# Reshaping a minibinder against a phage tail assembly protein

Our target is a phage tail assembly protein.

Target sequence: MKKELMIKSGVTTMKTIDGESFNLTLNFRYLYELRNKNKEQYDKYFAVLENGIQELFDSTTILYTAYSCACLMEEKEIIPYEEFLEKLQPDSGLISKTAMELIRPKKK

Starting binder sequence: NKEIEKEIKNLTEFFEEMIVRAYKKKGKELSEKEKKEIAKKIKEFIKKKEFKKLKEFLKKNVRGSSNIEIYLQFLKQAVKFVKEKFKKQ

Predicted structure:
Amino acid sequence: MKKELMIKSGVTTMKTIDGESFNLTLNFRYLYELRNKNKEQYDKYFAVLENGIQELFDSTTILYTAYSCACLMEEKEIIPYEEFLEKLQPDSGLISKTAMELIRPKKK
Amino acid sequence: NKEIEKEIKNLTEFFEEMIVRAYKKKGKELSEKEKKEIAKKIKEFIKKKEFKKLKEFLKKNVRGSSNIEIYLQFLKQAVKFVKEKFKKQ
Repeated sequence: MKKELMIKSGVTTMKTIDGESFNLTLNFRYLYELRNKNKEQYDKYFAVLENGIQELFDSTTILYTAYSCACLMEEKEIIPYEEFLEKLQPDSGLISKTAMELIRPKKK
Repeated sequence: NKEIEKEIKNLTEFFEEMIVRAYKKKGKELSEKEKKEIAKKIKEFIKKKEFKKLKEFLKKNVRGSSNIEIYLQFLKQAVKFVKEKFKKQ
């Protein structure tokens, strides 16, 4: 399988408060890999998909899952969820919008 | 070999879980016997490389779920992944 082809079609970025960025992807290959390595995180993510985004922490669950998948793609260590949260821009609208865009069905 | 068997086990569990969640959304809790029978069929379809039958079996069992679009999207990608992974064996 060609990682680079799938990465290009499904990766976006989100700026952190310290001027860096998180890569975000929900590409299935890395979601499946995440499930094998951290089933608890995958289950939280899938529950959000099943129930819809109801509160801000549903959105951060989606973002952290997408960040984790991008780390797997790049072969980088996944920082703890609490550290990830500390680096997010404190903009609930941006967080919710980004999470919604990540899970929206693609109909192009 | 051991690596292939581990992957078949992981994929079987993935598909079984999706079906169990789909039935739960339809209001049915599958028995352990029913779960075991579903897992057995999934495992055999993968081992025999019957991916069209796997796809149809999965689609049949998630039909009627309130979140059908999510399950179908995941299933399409997952079956494609399985086909590609075992085609090169």

All the structures and binding effects here come from calculation, and it would take experiments to confirm them.

## 1. E7L/F81A

We begin with E7L/F81A, a far poorer predicted binder than the starting design. Originally, the binder's E7, in helix 1, hydrogen-bonds to target Y32, while its F81, in helix 4, lies against target F28 and Y32. After the changes, the binder cannot be placed reliably, so we have no new contacts to read. Leucine cannot supply that hydrogen bond and alanine removes a whole ring; either could matter. The starting design remains our template, the one we build on.

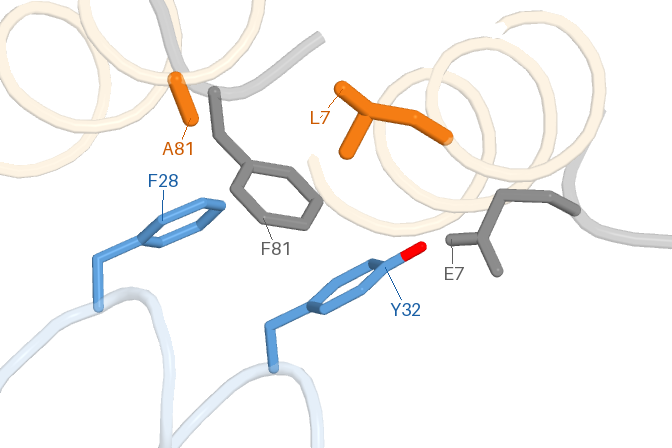
F81A and E7L beside target F28 and Y32, with old side chains in gray, new ones in orange and target residues in blue. In every panel, a dashed line is a polar contact in that particular model; the text counts only contacts that most of the models share.

## 2. L11F/Q77L

With L11F/Q77L, predicted binding is improved. Each position keeps its partner: binder residue 11, in helix 1, meets target Y32, and residue 77, in helix 4, meets target F28. What differs is the chemistry. Phenylalanine offers the tyrosine a broader surface, and leucine replaces a polar amide beside a nonpolar ring. Either might outweigh the loss of binder E7's contacts with Y32. This candidate becomes the template.

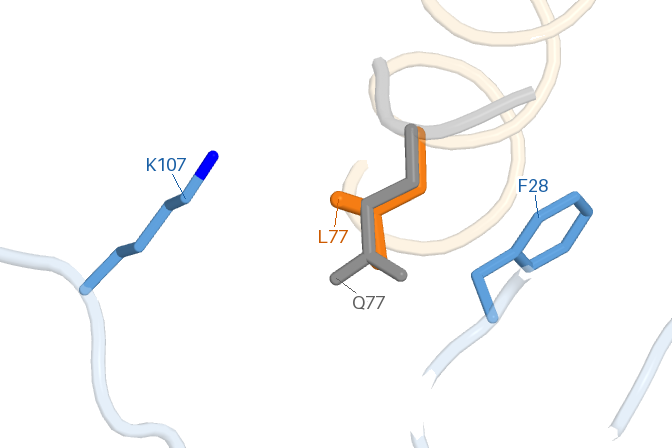
Q77L, shown with target F28 and K107.

## 3. N67D/I70V

N67D/I70V is disfavored by the calculation. Binder N67, in a loop, hydrogen-bonds to the backbone of target E50. Aspartate stays against E50 but loses that bond, and it brings a negative charge up to an acidic residue. In helix 4, V70 still reaches target F46 and L49, as isoleucine does. The loop change looks the likelier cause, though the smaller valine may contribute. We keep neither.

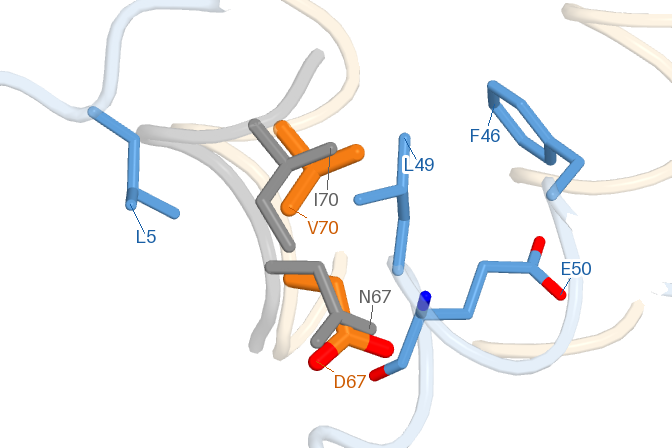
I70V and N67D with target F46, L49 and E50.

## 4. F11P/Y71H

Predicted binding is sharply reduced by F11P/Y71H. Where the binder's F11 rests on target Y32, proline hardly reaches it, and proline also tends to disrupt a helix. Over in helix 4, histidine preserves Y71's packing against target F46 and E50 but not its hydrogen bond to E50. Both helices give something up, so we cannot divide the blame. The template stands.

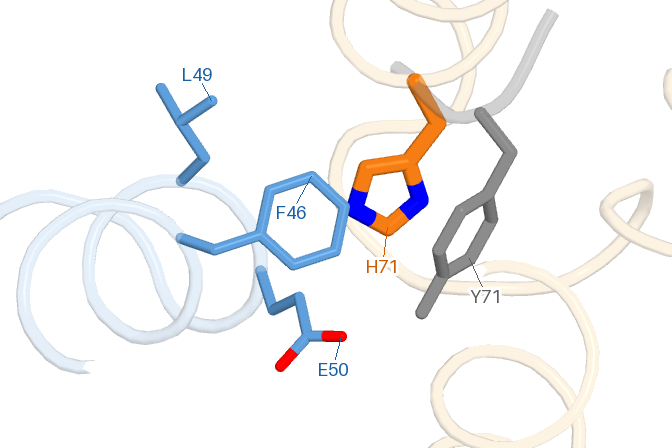
Y71H with target F46, L49 and E50.

## 5. F81L/K85I

Next comes F81L/K85I, a better predicted binder. The binder's L81 touches the same target residues as the phenylalanine it replaces: F28, R29 and Y32. Position 85, a turn further along helix 4, has no lasting contact before or after, and binder K25 loses a hydrogen bond to target N51. So the contacts don't explain the gain. Leucine may fit more comfortably, or isoleucine may act through the binder's own structure. We carry both changes forward.

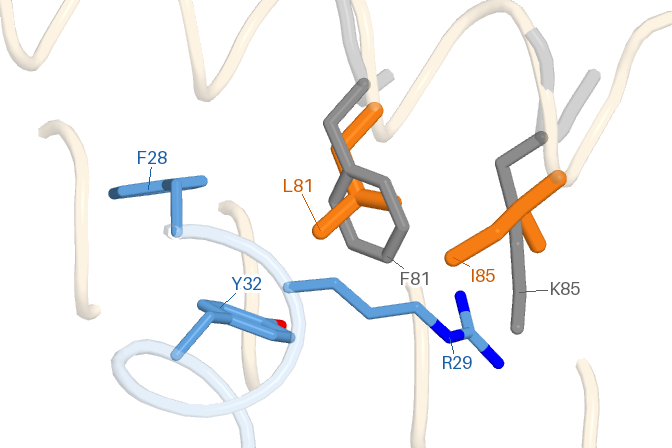
F81L and K85I, with target F28, R29 and Y32.

## 6. L77F/L81F

L77F/L81F is strongly disfavored by the calculation. The new rings keep the leucines' partners, target F28 for position 77 and target F28, R29 and Y32 for position 81. Elsewhere, though, the backbone of binder F11 loses a hydrogen bond to Y32, and binder I70 leaves target F46. New contacts from binder K25 and Y71 to target N51 and E50 apparently don't compensate. Perhaps the added bulk around F28 shifts the whole binder. We keep the leucines.

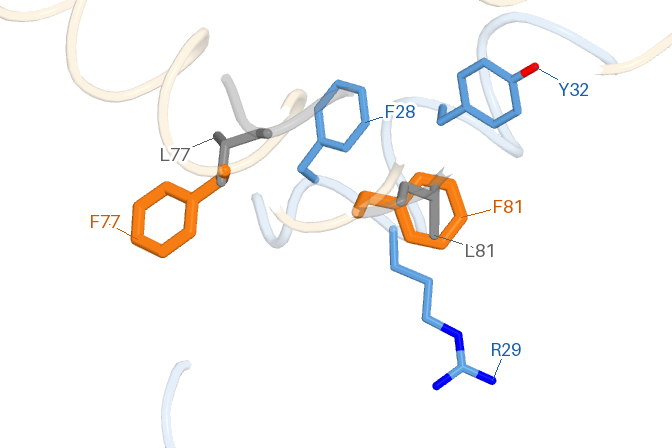
L81F and L77F alongside target F28, R29 and Y32.

## 7. N67Q/L77I

What about N67Q/L77I? It is a much poorer predicted binder, although the contacts hardly differ. Binder residue 67 only grazes target E50, before and after, and residue 77 still meets target F28. Isoleucine branches right beside the backbone, which gives it a different shape and makes it less suited to a helix than leucine. That is a possible explanation, but we cannot exclude the longer glutamine. Neither change is adopted.

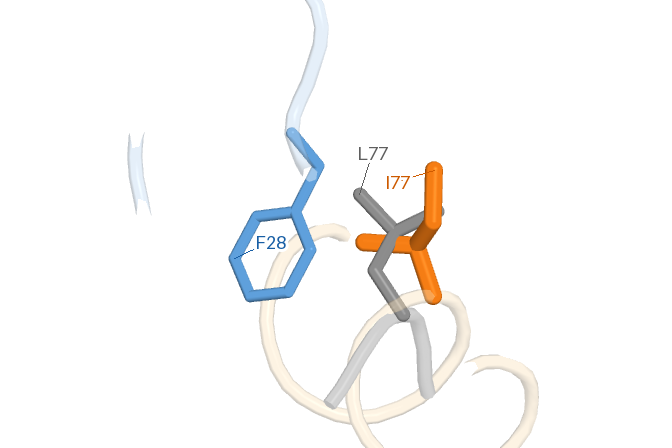
L77I next to target F28.

## 8. E17Y/L77M

For E17Y/L77M, predicted binding is reduced. The binder's E17, in helix 1, forms salt bridges with target R35 and K39, though it also sits near the like charge of target D43. Tyrosine removes that repulsion, hydrogen-bonds to D43 and lies along R35, K39 and Y42. But the salt bridges go, as does the one between binder R21 and D43. Since M77 still touches target F28, a reasonable inference is that the charge pairs are worth more than the added packing. The template stays.

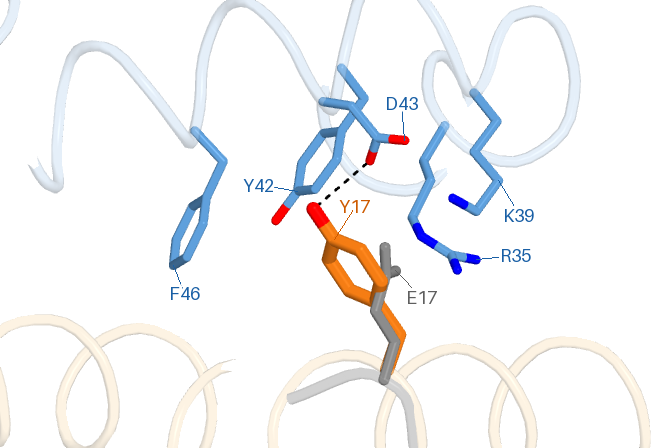
E17Y among target R35, K39, Y42 and D43.

## 9. Y71N/F74Y

The calculation heavily disfavors Y71N/F74Y. Both changes are in helix 4. The short asparagine gives up Y71's hydrogen bond to target E50 and nearly all its contact with target F46. Binder F74 sits among target F28, L31, Y42, F46 and L49; tyrosine keeps most of these, loses Y42 and gains a hydrogen bond to target Y45. Binder M18 also parts from F46. Uncovering F46 may be costly, as may putting a hydroxyl in such an oily site. We leave both changes behind.

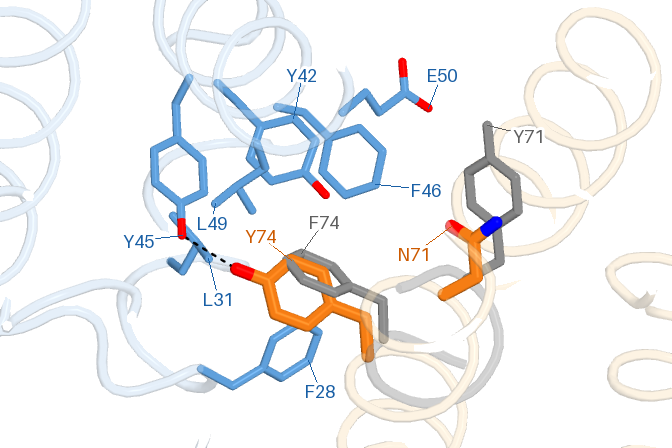
F74Y and Y71N with target F28, L31, Y42, Y45, F46, L49 and E50.

## 10. E17D/L81V

E17D/L81V shortens two side chains and gives a poorer predicted binder. Aspartate retains the salt bridges to target R35 and K39. Valine still touches target F28 and R29 but no longer reaches Y32, which regains a hydrogen bond from binder E7. The lost packing is the visible suspect, although a shorter acid might also make its bridges with worse geometry. We stay with the template.

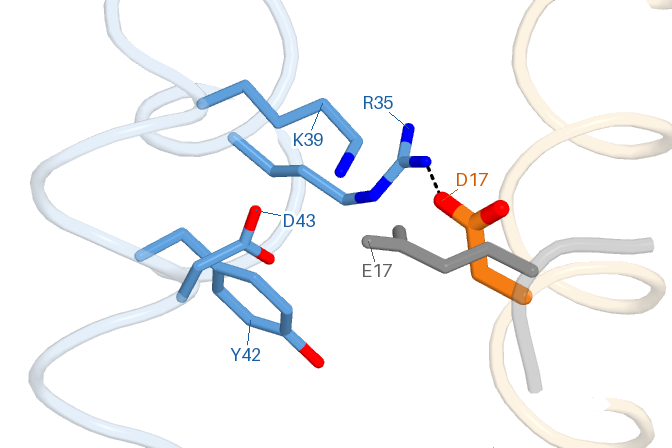
E17D with target R35, K39, Y42 and D43.

## 11. N10L/L81I

With N10L/L81I, predicted binding is greatly reduced. Binder position 10, in helix 1, only skims target Y32, R35 and N36 with either side chain. At 81, isoleucine holds on to target F28 but loses R29 and Y32. Binder F11's backbone bond to Y32 also disappears, while binder K25 regains its bond to target N51. Notice the echo of valine: a side chain branched near the backbone seems less able to span this patch. The candidate is set aside.

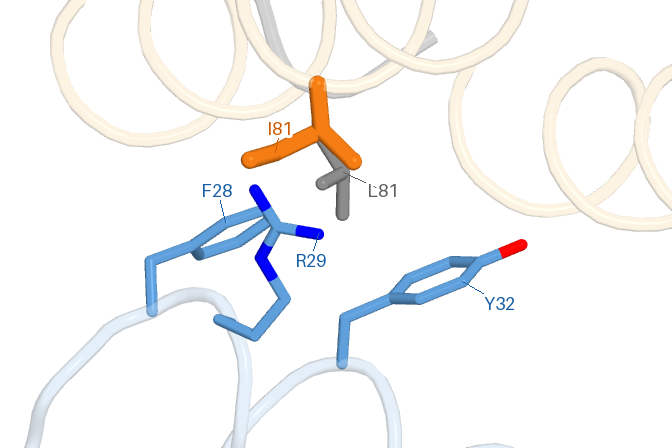
L81I beside target F28, R29 and Y32.

## 12. I70M/A78F

Now take I70M/A78F, a far poorer predicted binder. Locally, both helix 4 changes add contact. Methionine extends beyond target F46 and L49 to E50, and phenylalanine reaches target Y32 as well as alanine's partner, F28. But binder F14 loses its hold on F28 and Y32, and binder F11 loses its backbone bond. The new ring may be displacing helix 1, even though the binder's E7 and N10 now engage Y32. We retain the template.

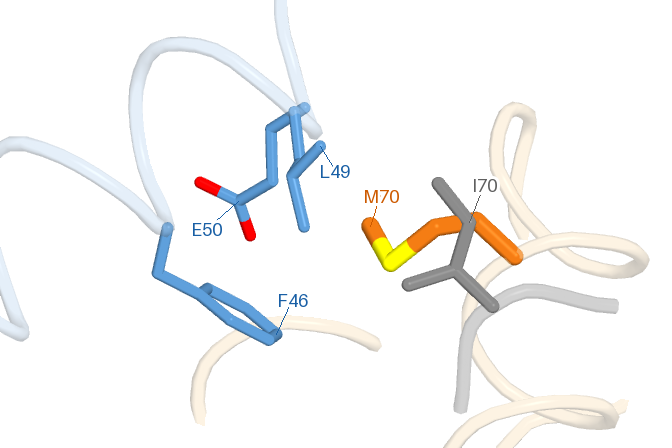
I70M with target F46, L49 and E50.

## 13. E7F/N67F

E7F/N67F is strongly disfavored by the calculation. In the template, these polar binder residues lie at the fringes, E7 just brushing target Y32 and N67 just brushing target E50. With phenylalanines there, no dependable arrangement of the complex emerges, so contacts cannot tell us why. Large nonpolar rings may be ill suited to such edges. Neither goes forward.

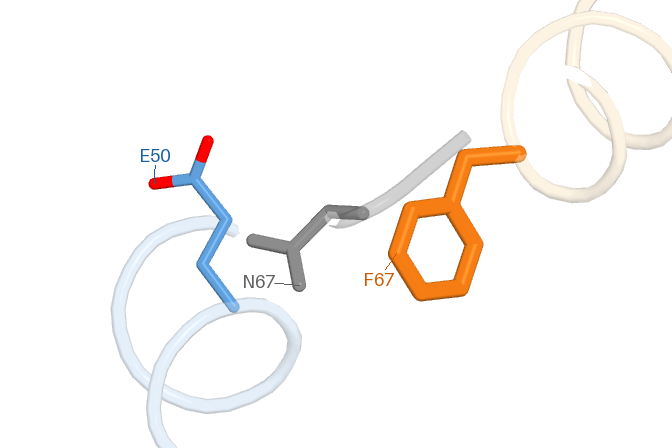
N67F near target E50, with the candidate overlaid on the template's pose.

## 14. F11I/K25S

F11I/K25S leaves predicted binding essentially unchanged. Like phenylalanine, the binder's I11 lies against target Y32 and hydrogen-bonds to it through the backbone. Further along helix 1, serine drops K25's faint contact with target E50 and N51, while binder N67 settles against E50. Unless the effects cancel, position 11 does not need a ring and K25 contributes little. With no clear gain, the template stays.

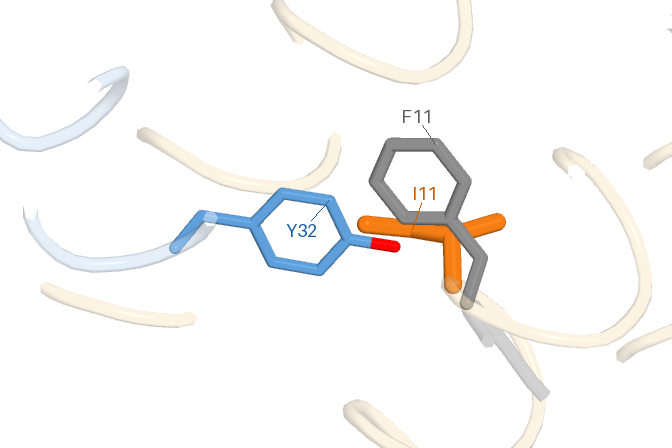
F11I against target Y32.

## 15. F14A/Y71P

Predicted binding is greatly reduced for F14A/Y71P. The binder's F14, in helix 1, spans target F28, Y32 and R35; alanine reaches only R35. Proline abandons Y71's contacts with target F46 and E50 and may distort helix 4. The losses spread, with binder F11's backbone bond gone, R21 unpaired from target E50 and F74 off target L49. Fresh contacts from binder E7, N10 and E13 seem a poor exchange for the rings. We keep the template.

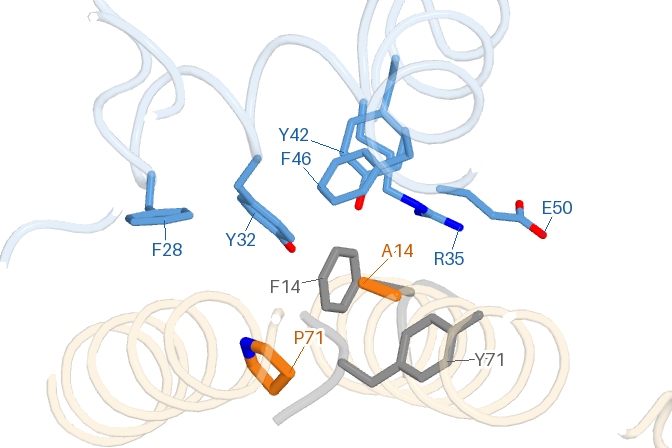
F14A and Y71P with target F28, Y32, R35, F46 and E50.

## 16. E17Q/N67R

E17Q/N67R is a poorer predicted binder. Glutamine is about glutamate's size but uncharged, so the salt bridges to target R35 and K39 give way to a hydrogen bond with R35. In the loop, arginine trades asparagine's light touch on target E50 for equally light contact along L49 to G52. As with tyrosine, the result suggests that negative charge matters at binder position 17, though arginine may share responsibility. Neither change is kept.

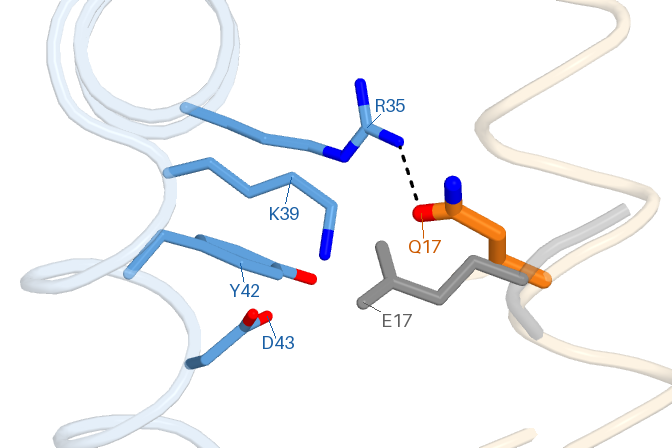
E17Q among target R35, K39, Y42 and D43.

## 17. F11Y/L77I

The calculation strongly disfavors F11Y/L77I. Tyrosine preserves the packing and backbone bond with target Y32, and isoleucine still meets target F28. The visible loss is a helical turn from 77, where binder L81 lets go of Y32. We have now seen L77I in two much poorer predicted binders with different companion changes, which casts suspicion on it without isolating it. The template holds.

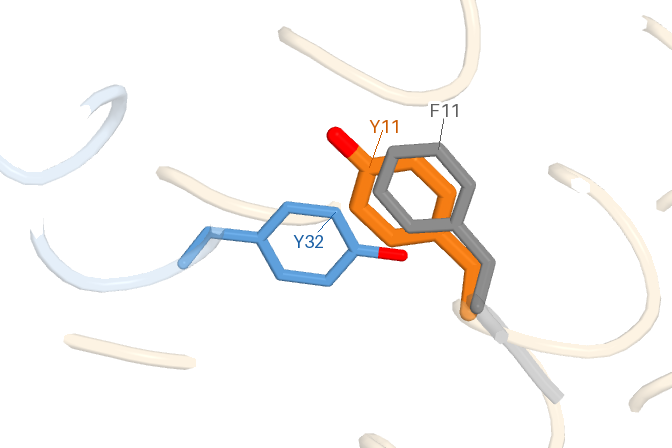
F11Y beside target Y32.

## 18. E13D/A78G

E13D/A78G is favored by the calculation. Binder residue 13, in helix 1, makes only glancing contact with target R35 as either acid. At 78, glycine removes the methyl group that rests on target F28, leaving little contact. Nothing here plainly explains the gain, and glycine usually destabilizes a helix. One possibility, consistent with the A78F candidate, is that F28 benefits from extra room. Both changes enter the template.

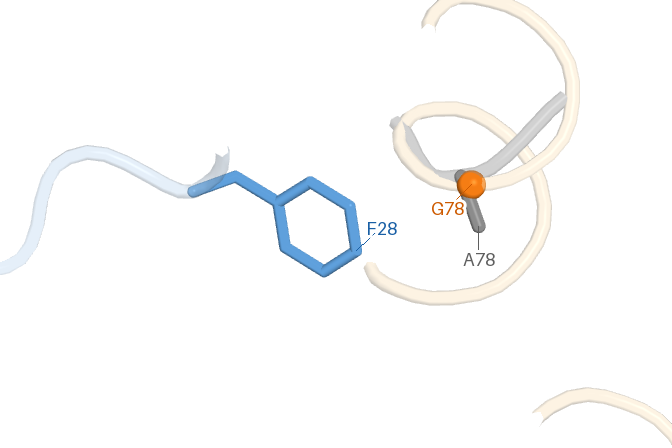
A78G next to target F28.

## 19. F11Y/L77G

With F11Y/L77G, predicted binding is about the same. Tyrosine again keeps phenylalanine's contacts with target Y32. Glycine gives up most of leucine's contact with target F28, while binder E84 gains a salt bridge to target R29, which may compensate. So leucine at 77 appears dispensable in this setting, and a poorly fitting side chain may cost more than none. The result also points further toward L77I as the trouble in candidate 17. We keep the template.

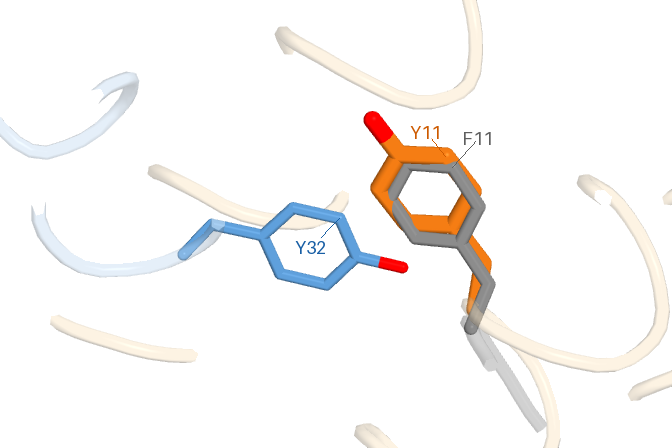
F11Y with target Y32.

## What this target wants from a binder

The best design is candidate 18, a far better predicted binder than the start. It carries L11F/E13D/Q77L/A78G/F81L/K85I.

Its sequence: NKEIEKEIKNFTDFFEEMIVRAYKKKGKELSEKEKKEIAKKIKEFIKKKEFKKLKEFLKKNVRGSSNIEIYLQFLKLGVKLVKEIFKKQ

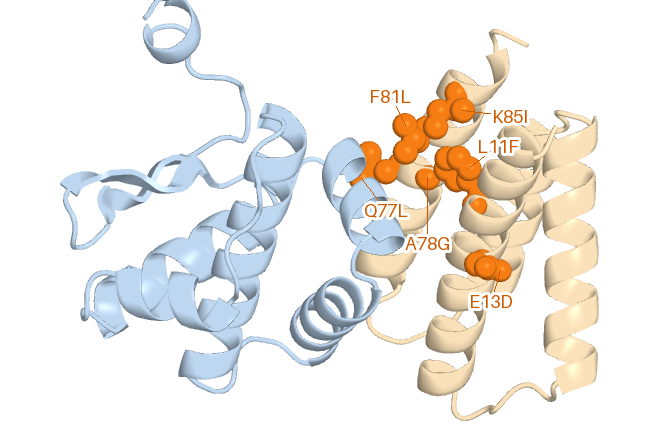
The whole final complex, with the target in pale blue, the binder in pale orange and side chains that differ from the start as orange spheres.

So what do we take home? Every candidate pairs two changes, so preferences at single positions are inferences.

The predictions favor a nonpolar core, supplied by binder helices 1 and 4, covering the target's helical surface at F28, L31, Y32, F46 and L49. The binder's aromatic F14, Y71 and F74 carry that core, supported by M18 and I70. Around it, the predictions favor matched polar groups: glutamate at 17 for target R35 and K39, and hydrogen bonds from Y71 and N67 to target E50. Binder R21, never itself changed, pairs with target D43 and E50.

Near target F28 and Y32, fit seems to count for more than size. Binder position 11 accepts phenylalanine, isoleucine or tyrosine. Leucine is favored at 81, leucine or glycine serves at 77, and 78 does best when very small. D13 and I85 arrive with improved candidates but have no evident role at the interface.

The predictions argue against proline in the contacting helices, isoleucine at 77, valine or isoleucine at 81, and added rings at 77 and 78 or at the polar edges. They also discourage neutralizing position 17 or trimming the core aromatics. Above all, they favor preserving the existing core packing and salt bridges over adding contacts at their expense.